Scientist: The target is an Imm1 family immunity protein from Klenkia terrae: MSTGTDVTMTWDGDGDRDPLSAPTTTDLTAAIERLDGARWSLVTVHRADGDLVVGGSAARGLIVYADLGPGRCWTALGTDRAGEDEVELVAGGQPGNYPSRVVLGLDAAVAAAAAFLTTGSLAPEIGWEEN

The starting antibody Fv is: VH: QVQLVESGGGLVQPGGSLRLSCAASGLTIRYEALNWVRQAPGKGLEWVSVIYGNDSTNYADSVKGRFTISRHNSKNTLYLEMNSLRPEDTAVYYCARLRPLRANAMDVWGQGTTVTVSS VL: DIQLTQSPSSLSASVGDRVTITCQASQDIYRNLNWYQQKPGKAPKLLIYDANRLQTGVPSRFSASGSGTDFTFTISSLQPEDIATYYCQHTENEEEPTVTFGGGTKVEIK

Backbone model:
């Protein structure tokens, strides 16, 4: 059974940063708020039991993806869970079109990431679609 | 479950043209970043072209101006149009899904289709 | 453009041996390096992404480490089914992204 003590956070950005060990929710919130879909477009929380990725732009929209192991991958849903309008975002340094149903606002993305950071679980207050 | 299947390879003379297809199942090609990667006989892997979810594209210098990547969303199929083919384009051509959120790794590959450019 | 140099280009080892392959990037690529296995006559298969993350379903005898310019891939106990060529790969971020593969390392059984 993993102790969960080896939680780290990484991001793309300037690239001068080594992984941040034992990140706090303050560290994570600041990293997500910095995402601009240009210099900074991806933040990942690494835990022994899974990864959670936040990509895009705090101002334009964010994608939250969780990989909890084999056959257990999830994408967070925004408030319009059936939305099919396309939103162009840059995540992981690469442009993409995303259906509006998976595009989150800043507060929802931060809440989802913070829940995963602290518990290793999908935030229960938002919807998730299996990938 | 997720599957990519290439077709359209064959024997062609130098200066000729071919169009390769990559049919997808278990994923919606509209939102994916997709690549063509080739491998000449006895050689390593060589990236050819990418198309991203917003339809922006890029090409290796060796094929730029001769090859065109595209997709047809309703057919769920990726294409590579190859013109002005040369003997050095002889290779097995793979399509692969690129995951920007996973370090731009290619997590799904087709089995490849063979293109031979020879007189 | 970023270049990836793999070493060695080929190796032979016995079943049960520890095998180590290196990949060196021409400039700092942080953790943005992936590893693939290609068995003879087959398509490549992703083994490791983001420097050291094991892809779903990949046996734990495979591992990798590194950041910056120097990356290492390890098979802790070589098995007969591990006969393959191994490739490292990087995708440049930014406005004209390109994908680069290392030259490959062919692994054979003695």
């Amino acid at each position: 059974m993993s102790t969960g003590t080896d939680v780290t956070m990484t991001w793309d950005g300037d690239g001068d940063r080594d992984p941040l060990s034992a990140p706090t929710t303050t560290d994570l919130t600041a990293a997500i708020e910095r995402l601009d879909g240009a210099r900074w477009s991806l933040v990942t929380v690494h835990r022994a039991d899974g990864d959670l990725v936040v990509g895009g732009s705090a101002a334009r929209g964010l994608i939250v993806y969780a990989d909890l192991g084999p056959g257990r991958c999830w994408t967070a849903l925004g408030t319009d869970r059936a939305g099919e309008d396309e939103v162009e975002l840059v995540a992981g340094g690469q442009p993409g079109n995303y259906p509006s149903r998976v595009v989150l606002g800043l507060d929802a993305a931060v809440a989802a990431a913070a829940a995963f950071l602290t518990t290793g679980s999908l935030a229960p207050e938002i919807g998730w679609e299996e990938n | 479950q997720v599957q990519l299947v290439e077709s359209g390879g064959g024997l062609v003379q130098p200066g000729g043209s071919l169009r390769l297809s990559c049919a997808a199942s278990g994923l919606t090609i509209r939102y994916e970043a997709l690549n063509w990667v080739r491998q000449a006989p006895g050689k390593g892997l060589e990236w050819v072209s990418v198309i991203y979810g917003n339809d922006s594209t890029n090409y290796a210098d060796s094929v730029k101006g001769r090859f065109t990547i595209s997709r047809h969303n309703s057919k769920n199929t990726l294409y590579l149009e190859m013109n002005s083919l040369r003997p050095e384009d002889t290779a097995v051509y793979y399509c692969a899904r690129l995951r920007p959120l996973r370090a731009n790794a290619m997590d799904v590959w087709g089995q490849g289709t063979t293109v031979t450019v020879s007189s | 453009d970023i270049q990836l140099t793999q070493s060695p280009s080929s190796l032979s080892a016995s079943v049960g041996d520890r095998v180590t392959i290196t990949c060196q990037a021409s400039q700092d690529i942080y953790r943005n390096l992936n590893w693939y296995q290609q068995k003879p006559g087959k398509a490549p298969k992703l083994l490791i992404y983001d420097a050291n993350r094991l892809q779903t379903g990949v046996p734990s005898r495979f591992s990798a480490s590194g950041s910056g310019t120097d990356f290492t891939f390890t098979i802790s106990s070589l098995q007969p089914e591990d006969i393959a060529t191994y490739y490292c790969q990087h995708t440049e971020n930014e406005e004209e992204p390109t994908v680069t593969f290392g030259g490959g390392t062919k692994v054979e059984i003695k």

Where do they meet?

Colleague: Mostly across the target's strands. I prefix heavy-chain residues with H: and light-chain residues with L:, numbering sequentially along each chain; target residues have no prefix. CDR-H3 reaches V53, Y65 and D67, the other heavy loops cover E86, E88 and much of Q94 to P99, and the light chain meets P19, H46 and D51. All structures and binding outcomes here come from predicting complexes and scoring their interfaces, not from measurement.

Scientist: How does a mutant with H:R30K, H:N104F and L:V99T fare?

Colleague: It is far inferior to the start by the score. H:R30 originally forms a salt bridge with E86, H:N104 rests against Q94, and L:V99 has no consistent partner. The mutant cannot be placed reliably on the target, so the cause is unclear.

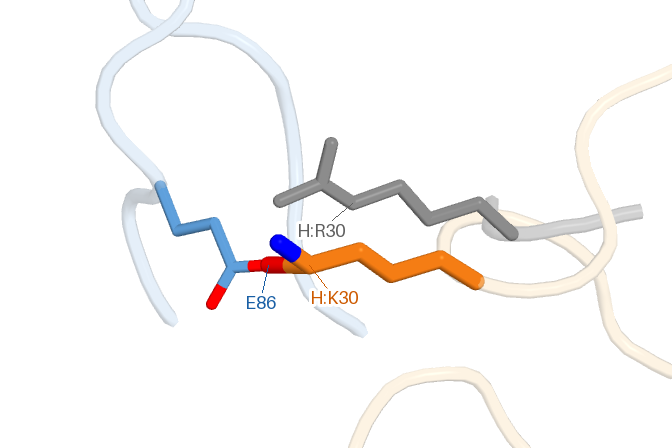
H:R30K beside E86, with the old side chain gray, the new one orange and target residues blue. Throughout, dashed lines are the polar contacts of just the one model drawn; the text goes by what most predictions agree on, which may be fewer bonds.

Scientist: What about H:N54Y with L:R31V?

Colleague: That pair is predicted to bind much more weakly. In the start, H:N54 hydrogen-bonds to E88 and lies against P95 and G96, while L:R31 touches P19. Tyrosine may be too bulky there, but the mutant's placement is uncertain and neither mutation is isolated.

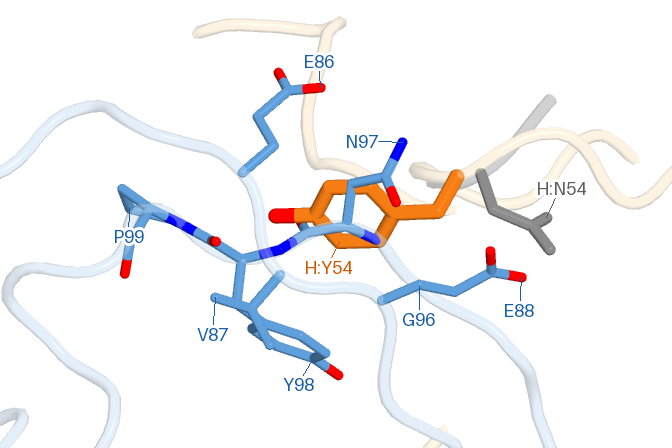
H:N54Y overlaid on the earlier design's pose, with E86 to E88 and G96 to P99.

Scientist: And H:Y31T alone?

Colleague: It is predicted to destabilize the complex. The CDR-H1 tyrosine lies against E86, Y98 and P99, whereas threonine only grazes E86 and N97. Covering this patch probably takes a broad side chain.

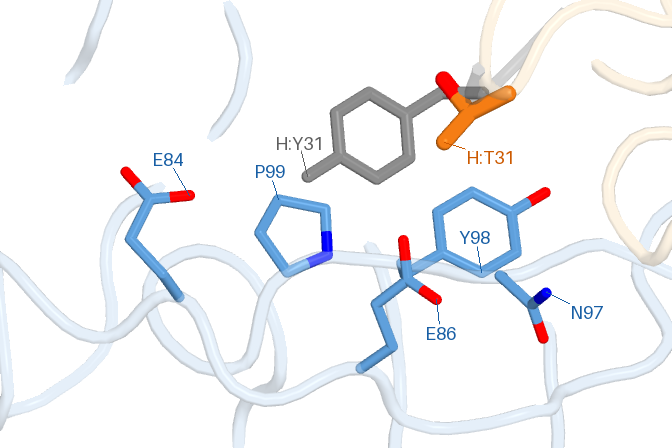
H:Y31T with E84, E86, N97, Y98 and P99.

Scientist: What does L:Y30L do?

Colleague: Predicted binding is weaker. Tyrosine skims D14 to D16, while leucine settles against G13. Elsewhere H:R99 gains contact with Y65, but H:Y31 loses its packing against E86 and H:N54 against E88, suggesting that this CDR-L1 change shifts the whole Fv.

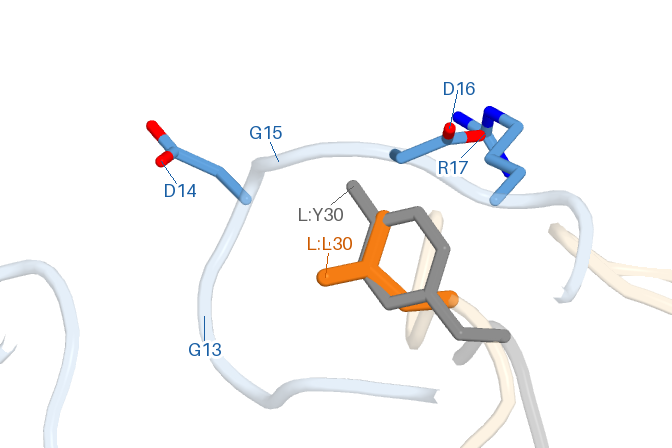
L:Y30L beside the target stretch G13 to R17.

Scientist: How about H:R99V?

Colleague: By the score, it is far inferior. This CDR-H3 arginine only brushes Y65, and the mutant has no dependable placement, so contacts explain little. Positive charge may matter near this acidic surface, or valine may alter the loop's shape.

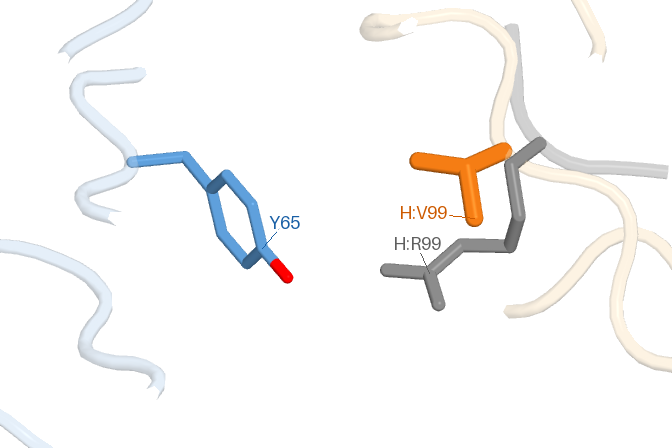
H:R99V beside Y65.

Scientist: What happens with H:G53F?

Colleague: It is predicted to destabilize the complex severely. Glycine makes a backbone hydrogen bond with N97; with phenylalanine, no convincing arrangement emerges. CDR-H2 may need glycine's small size or flexibility to approach the strand.

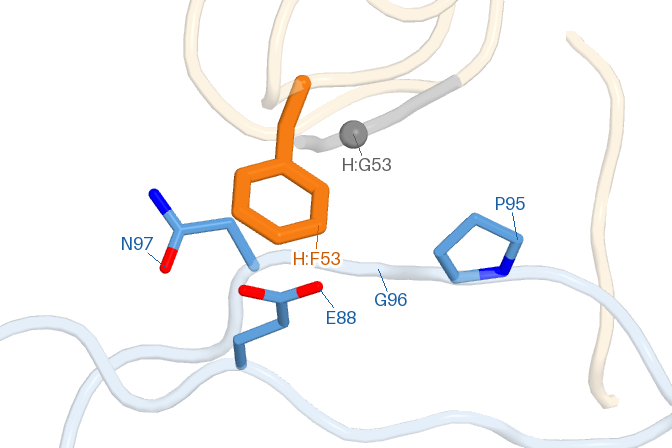
H:G53F with E88, P95, G96 and N97.

Scientist: And H:N104G together with L:T56V?

Colleague: Much weaker binding is predicted. The original residues touch Q94 and P70 respectively, and their replacements cannot be positioned with confidence. Both mutations remove polar groups, and glycine could loosen CDR-H3, but their effects cannot be separated.

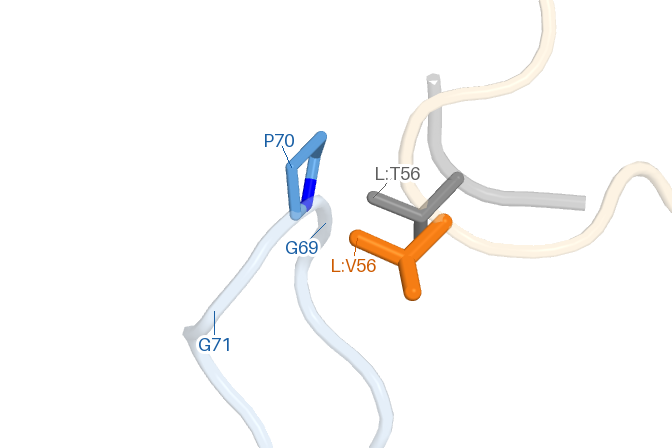
L:T56V near G69, P70 and G71.

Scientist: What comes of H:S56W plus H:P100I?

Colleague: This mutant is far inferior by the score, so the start remains the current lead. There, H:S56 just reaches P95 and H:P100 leans on Q94. The new contacts are uncertain; tryptophan's bulk or the loss of proline's rigidity could be responsible.

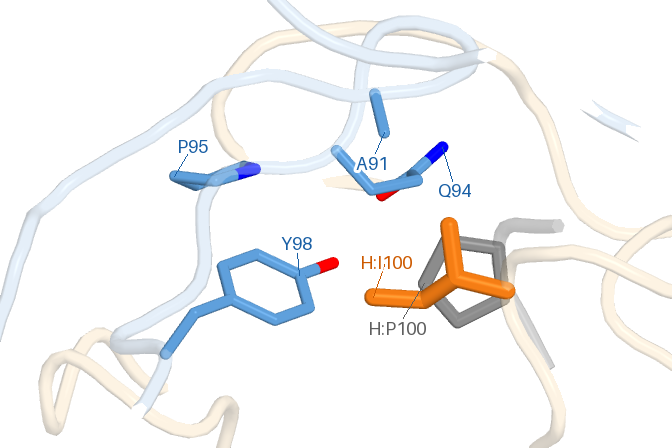
H:P100I with A91, Q94, P95 and Y98.

Scientist: How does H:L98N with L:R31Y compare?

Colleague: It is predicted to bind more tightly and becomes the current lead. L:Y31 keeps arginine's P19 contact and adds packing and a hydrogen bond with D18. H:N98 lightly touches Q94, where leucine had no regular partner. H:P100 moves from Q94 to Y65, the D67 salt bridge passes from H:R102 to H:R99, H:Y31 gains N97, and H:Y52 loses its Q94 hydrogen bond. Tyrosine's ring and hydroxyl plausibly suit the D18 and P19 loop, though the gain belongs to the pair.

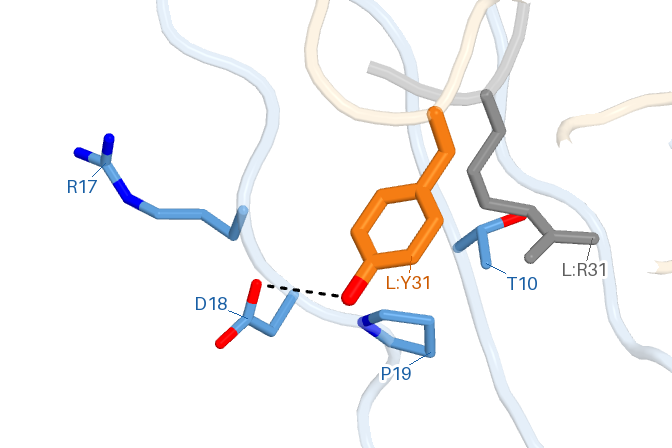
L:R31Y with T10, R17, D18 and P19.

Scientist: What does adding L:R53F do?

Colleague: The mutant is superior by the score and is carried forward. Arginine had a hydrogen bond to H46 and a salt bridge with D51; phenylalanine instead spreads across T8, T10 and H46. H:R99 picks up D51, L:Y49 hydrogen-bonds to H46, and H:L101 reaches L42, though H:N54 and L:T56 lose packing against E88 and P70. A flat ring seems to suit this strand surface while neighbours take over the polar partners.

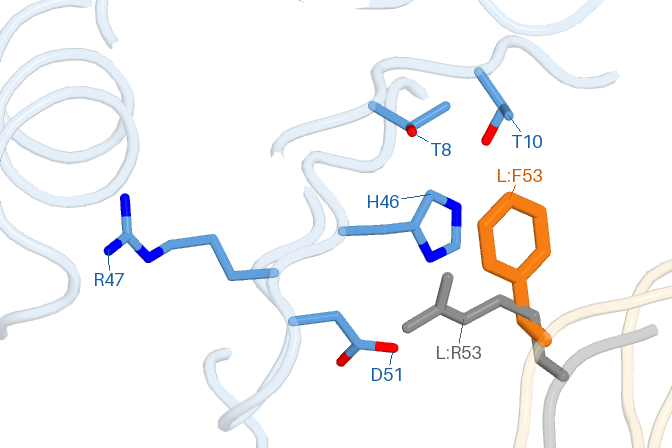
L:R53F with T8, T10, H46, R47 and D51.

Scientist: And H:A33S with H:N58Y?

Colleague: Predicted binding is essentially unchanged, and neither is kept. Serine turns alanine's glancing contact with Q94 into a hydrogen bond, position H:58 has no lasting contact either way, and H:L101 loses L42. The gain and loss may cancel.

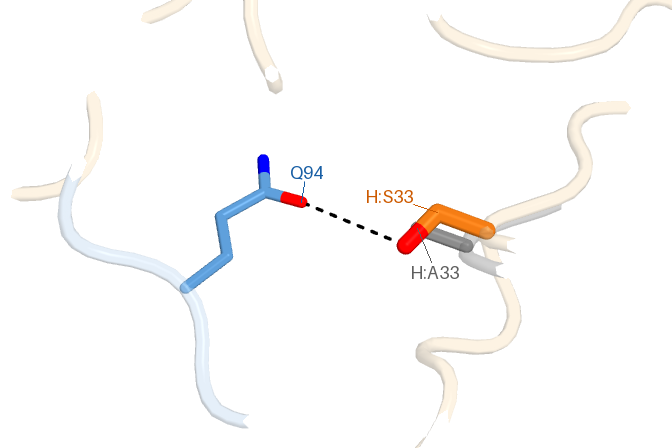
H:A33S beside Q94.

Scientist: What about H:G53M with L:Y30R?

Colleague: Together they are predicted to destabilize the complex greatly. Methionine contacts G96 and Y98, but glycine's backbone hydrogen bond, to P95 in the current lead, disappears. Arginine only skims G15 and D16, where tyrosine now sits snugly. H:N54 also loses G96, H:L101 loses L42, and H:N98 loses a hydrogen bond to Q94. Either mutation could be displacing the loops.

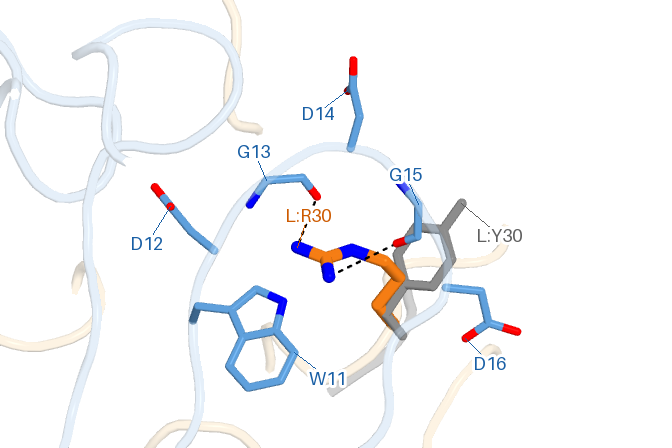
L:Y30R beside the target stretch W11 to D16.

Scientist: How do H:A33S, H:R99K and H:N104F do together?

Colleague: They are predicted to stabilize the complex, and all three enter the current lead. H:S33 again hydrogen-bonds to Q94, lysine keeps the D67 salt bridge but not the one to D51, and L:N93 gains a hydrogen bond to the G93 backbone. Position H:104 has no consistent target contact before or after, so any effect is probably indirect. None earns sole credit: H:A33S also appeared in a neutral mutant, and H:N104F in a far inferior one.

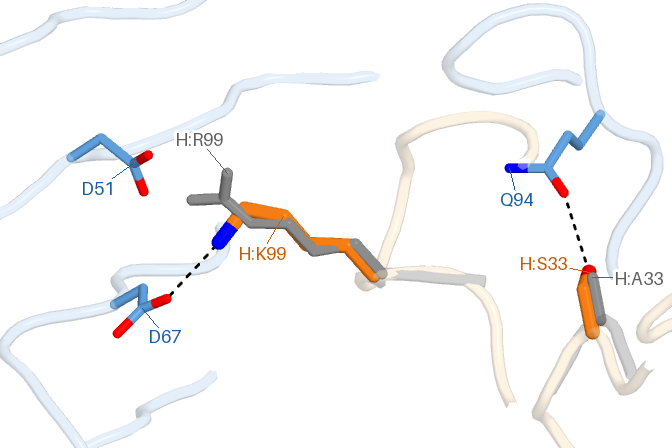
H:R99K and H:A33S with D51, D67 and Q94.

Scientist: What follows from H:G53A with L:Y31R?

Colleague: That mutant is inferior by the score. Alanine, like glycine in the current lead, only brushes P95 to N97. Arginine touches R17 and P19 but gives up tyrosine's hold on D18. L:Y30 gains R17, while H:Y31 loses Y98 and L:F53 loses T8. This fits a preference for tyrosine at L:31, although alanine may contribute.

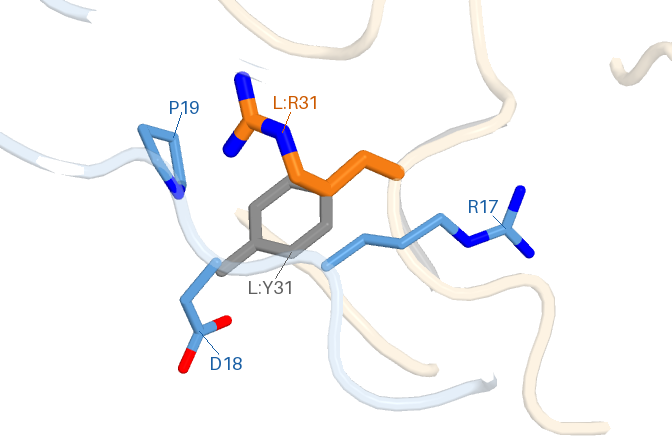
L:Y31R with R17, D18 and P19.

Scientist: And L:N93Q?

Colleague: It is about level by the score, so asparagine stays. Both amides rest against G93 and hydrogen-bond to its backbone; the extra length apparently adds nothing.

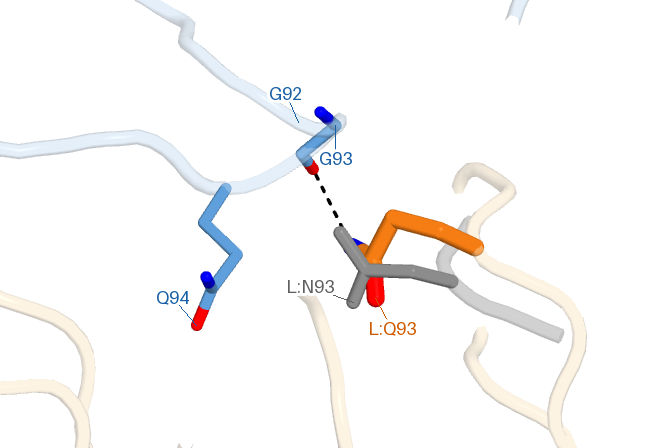
L:N93Q with G92, G93 and Q94.

Scientist: How about H:G53H with H:N98Q?

Colleague: It is predicted to bind more weakly. Histidine makes fuller contact than glycine, lying along G96 to Y98 and hydrogen-bonding to the N97 backbone. Glutamine keeps asparagine's Q94 bond, and H:R102 gains a salt bridge with D51. However, H:Y31 loses N97 and Y98, H:S33 loses its Q94 bond, and H:D107 approaches the similarly charged D67. The larger residues may gain ground at their neighbours' expense.

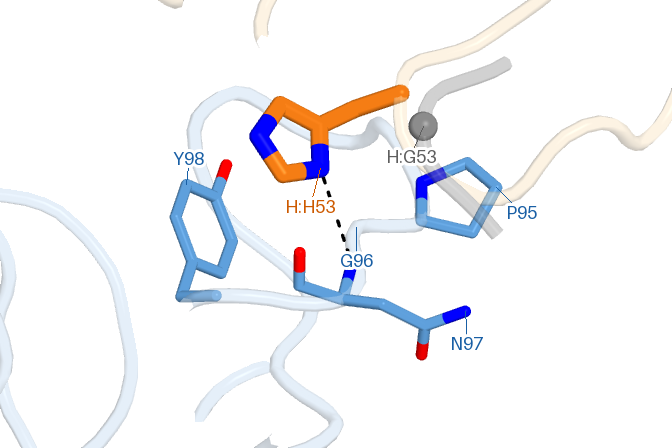
H:G53H with P95, G96, N97 and Y98.

Scientist: Which design comes out best overall?

Colleague: The one carrying H:A33S, H:L98N, H:R99K, H:N104F, L:R31Y and L:R53F. It is far superior to the start by the score, with a confidently predicted interface. Its sequence is: VH: QVQLVESGGGLVQPGGSLRLSCAASGLTIRYESLNWVRQAPGKGLEWVSVIYGNDSTNYADSVKGRFTISRHNSKNTLYLEMNSLRPEDTAVYYCARNKPLRAFAMDVWGQGTTVTVSS VL: DIQLTQSPSSLSASVGDRVTITCQASQDIYYNLNWYQQKPGKAPKLLIYDANFLQTGVPSRFSASGSGTDFTFTISSLQPEDIATYYCQHTENEEEPTVTFGGGTKVEIK

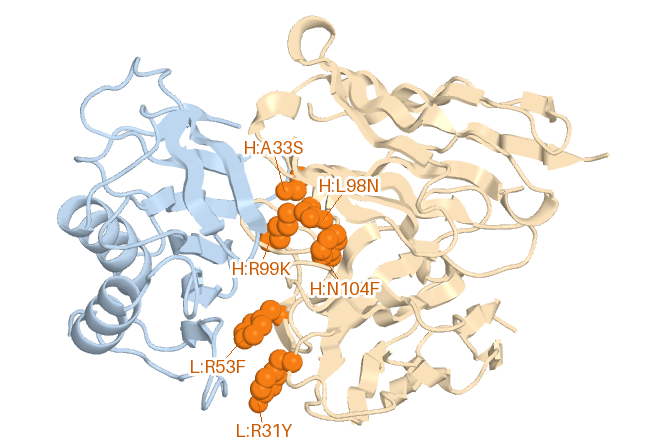
The whole final complex, with the target pale blue, the binder pale orange and side chains that differ from the start as orange spheres.

Scientist: So what does this target want from a binder?

Colleague: The predictions favor aromatic rings at L:53 over T8, T10 and H46, and at H:31 over N97 to P99, both supported by single mutations. Paired mutations also point to tyrosine at L:31, against D18 and P19. In the centre, the favored design sets nonpolar H:P100 on Y65 and H:L101 among L42, V53, I63 and Y98. Around them, positive side chains at H:99 and H:30 meet D67 and E86, compact polar ones at H:33 and H:98 bond to Q94, H:N54 bonds to E88, and either amide at L:93 serves G93.

They disfavor threonine at H:31, valine at H:99 and leucine at L:30. Glycine looks safest at H:53, since every mutant replacing it is inferior by the score, though only phenylalanine appears alone. Above all, the predictions favor new contacts that leave these main anchors engaged.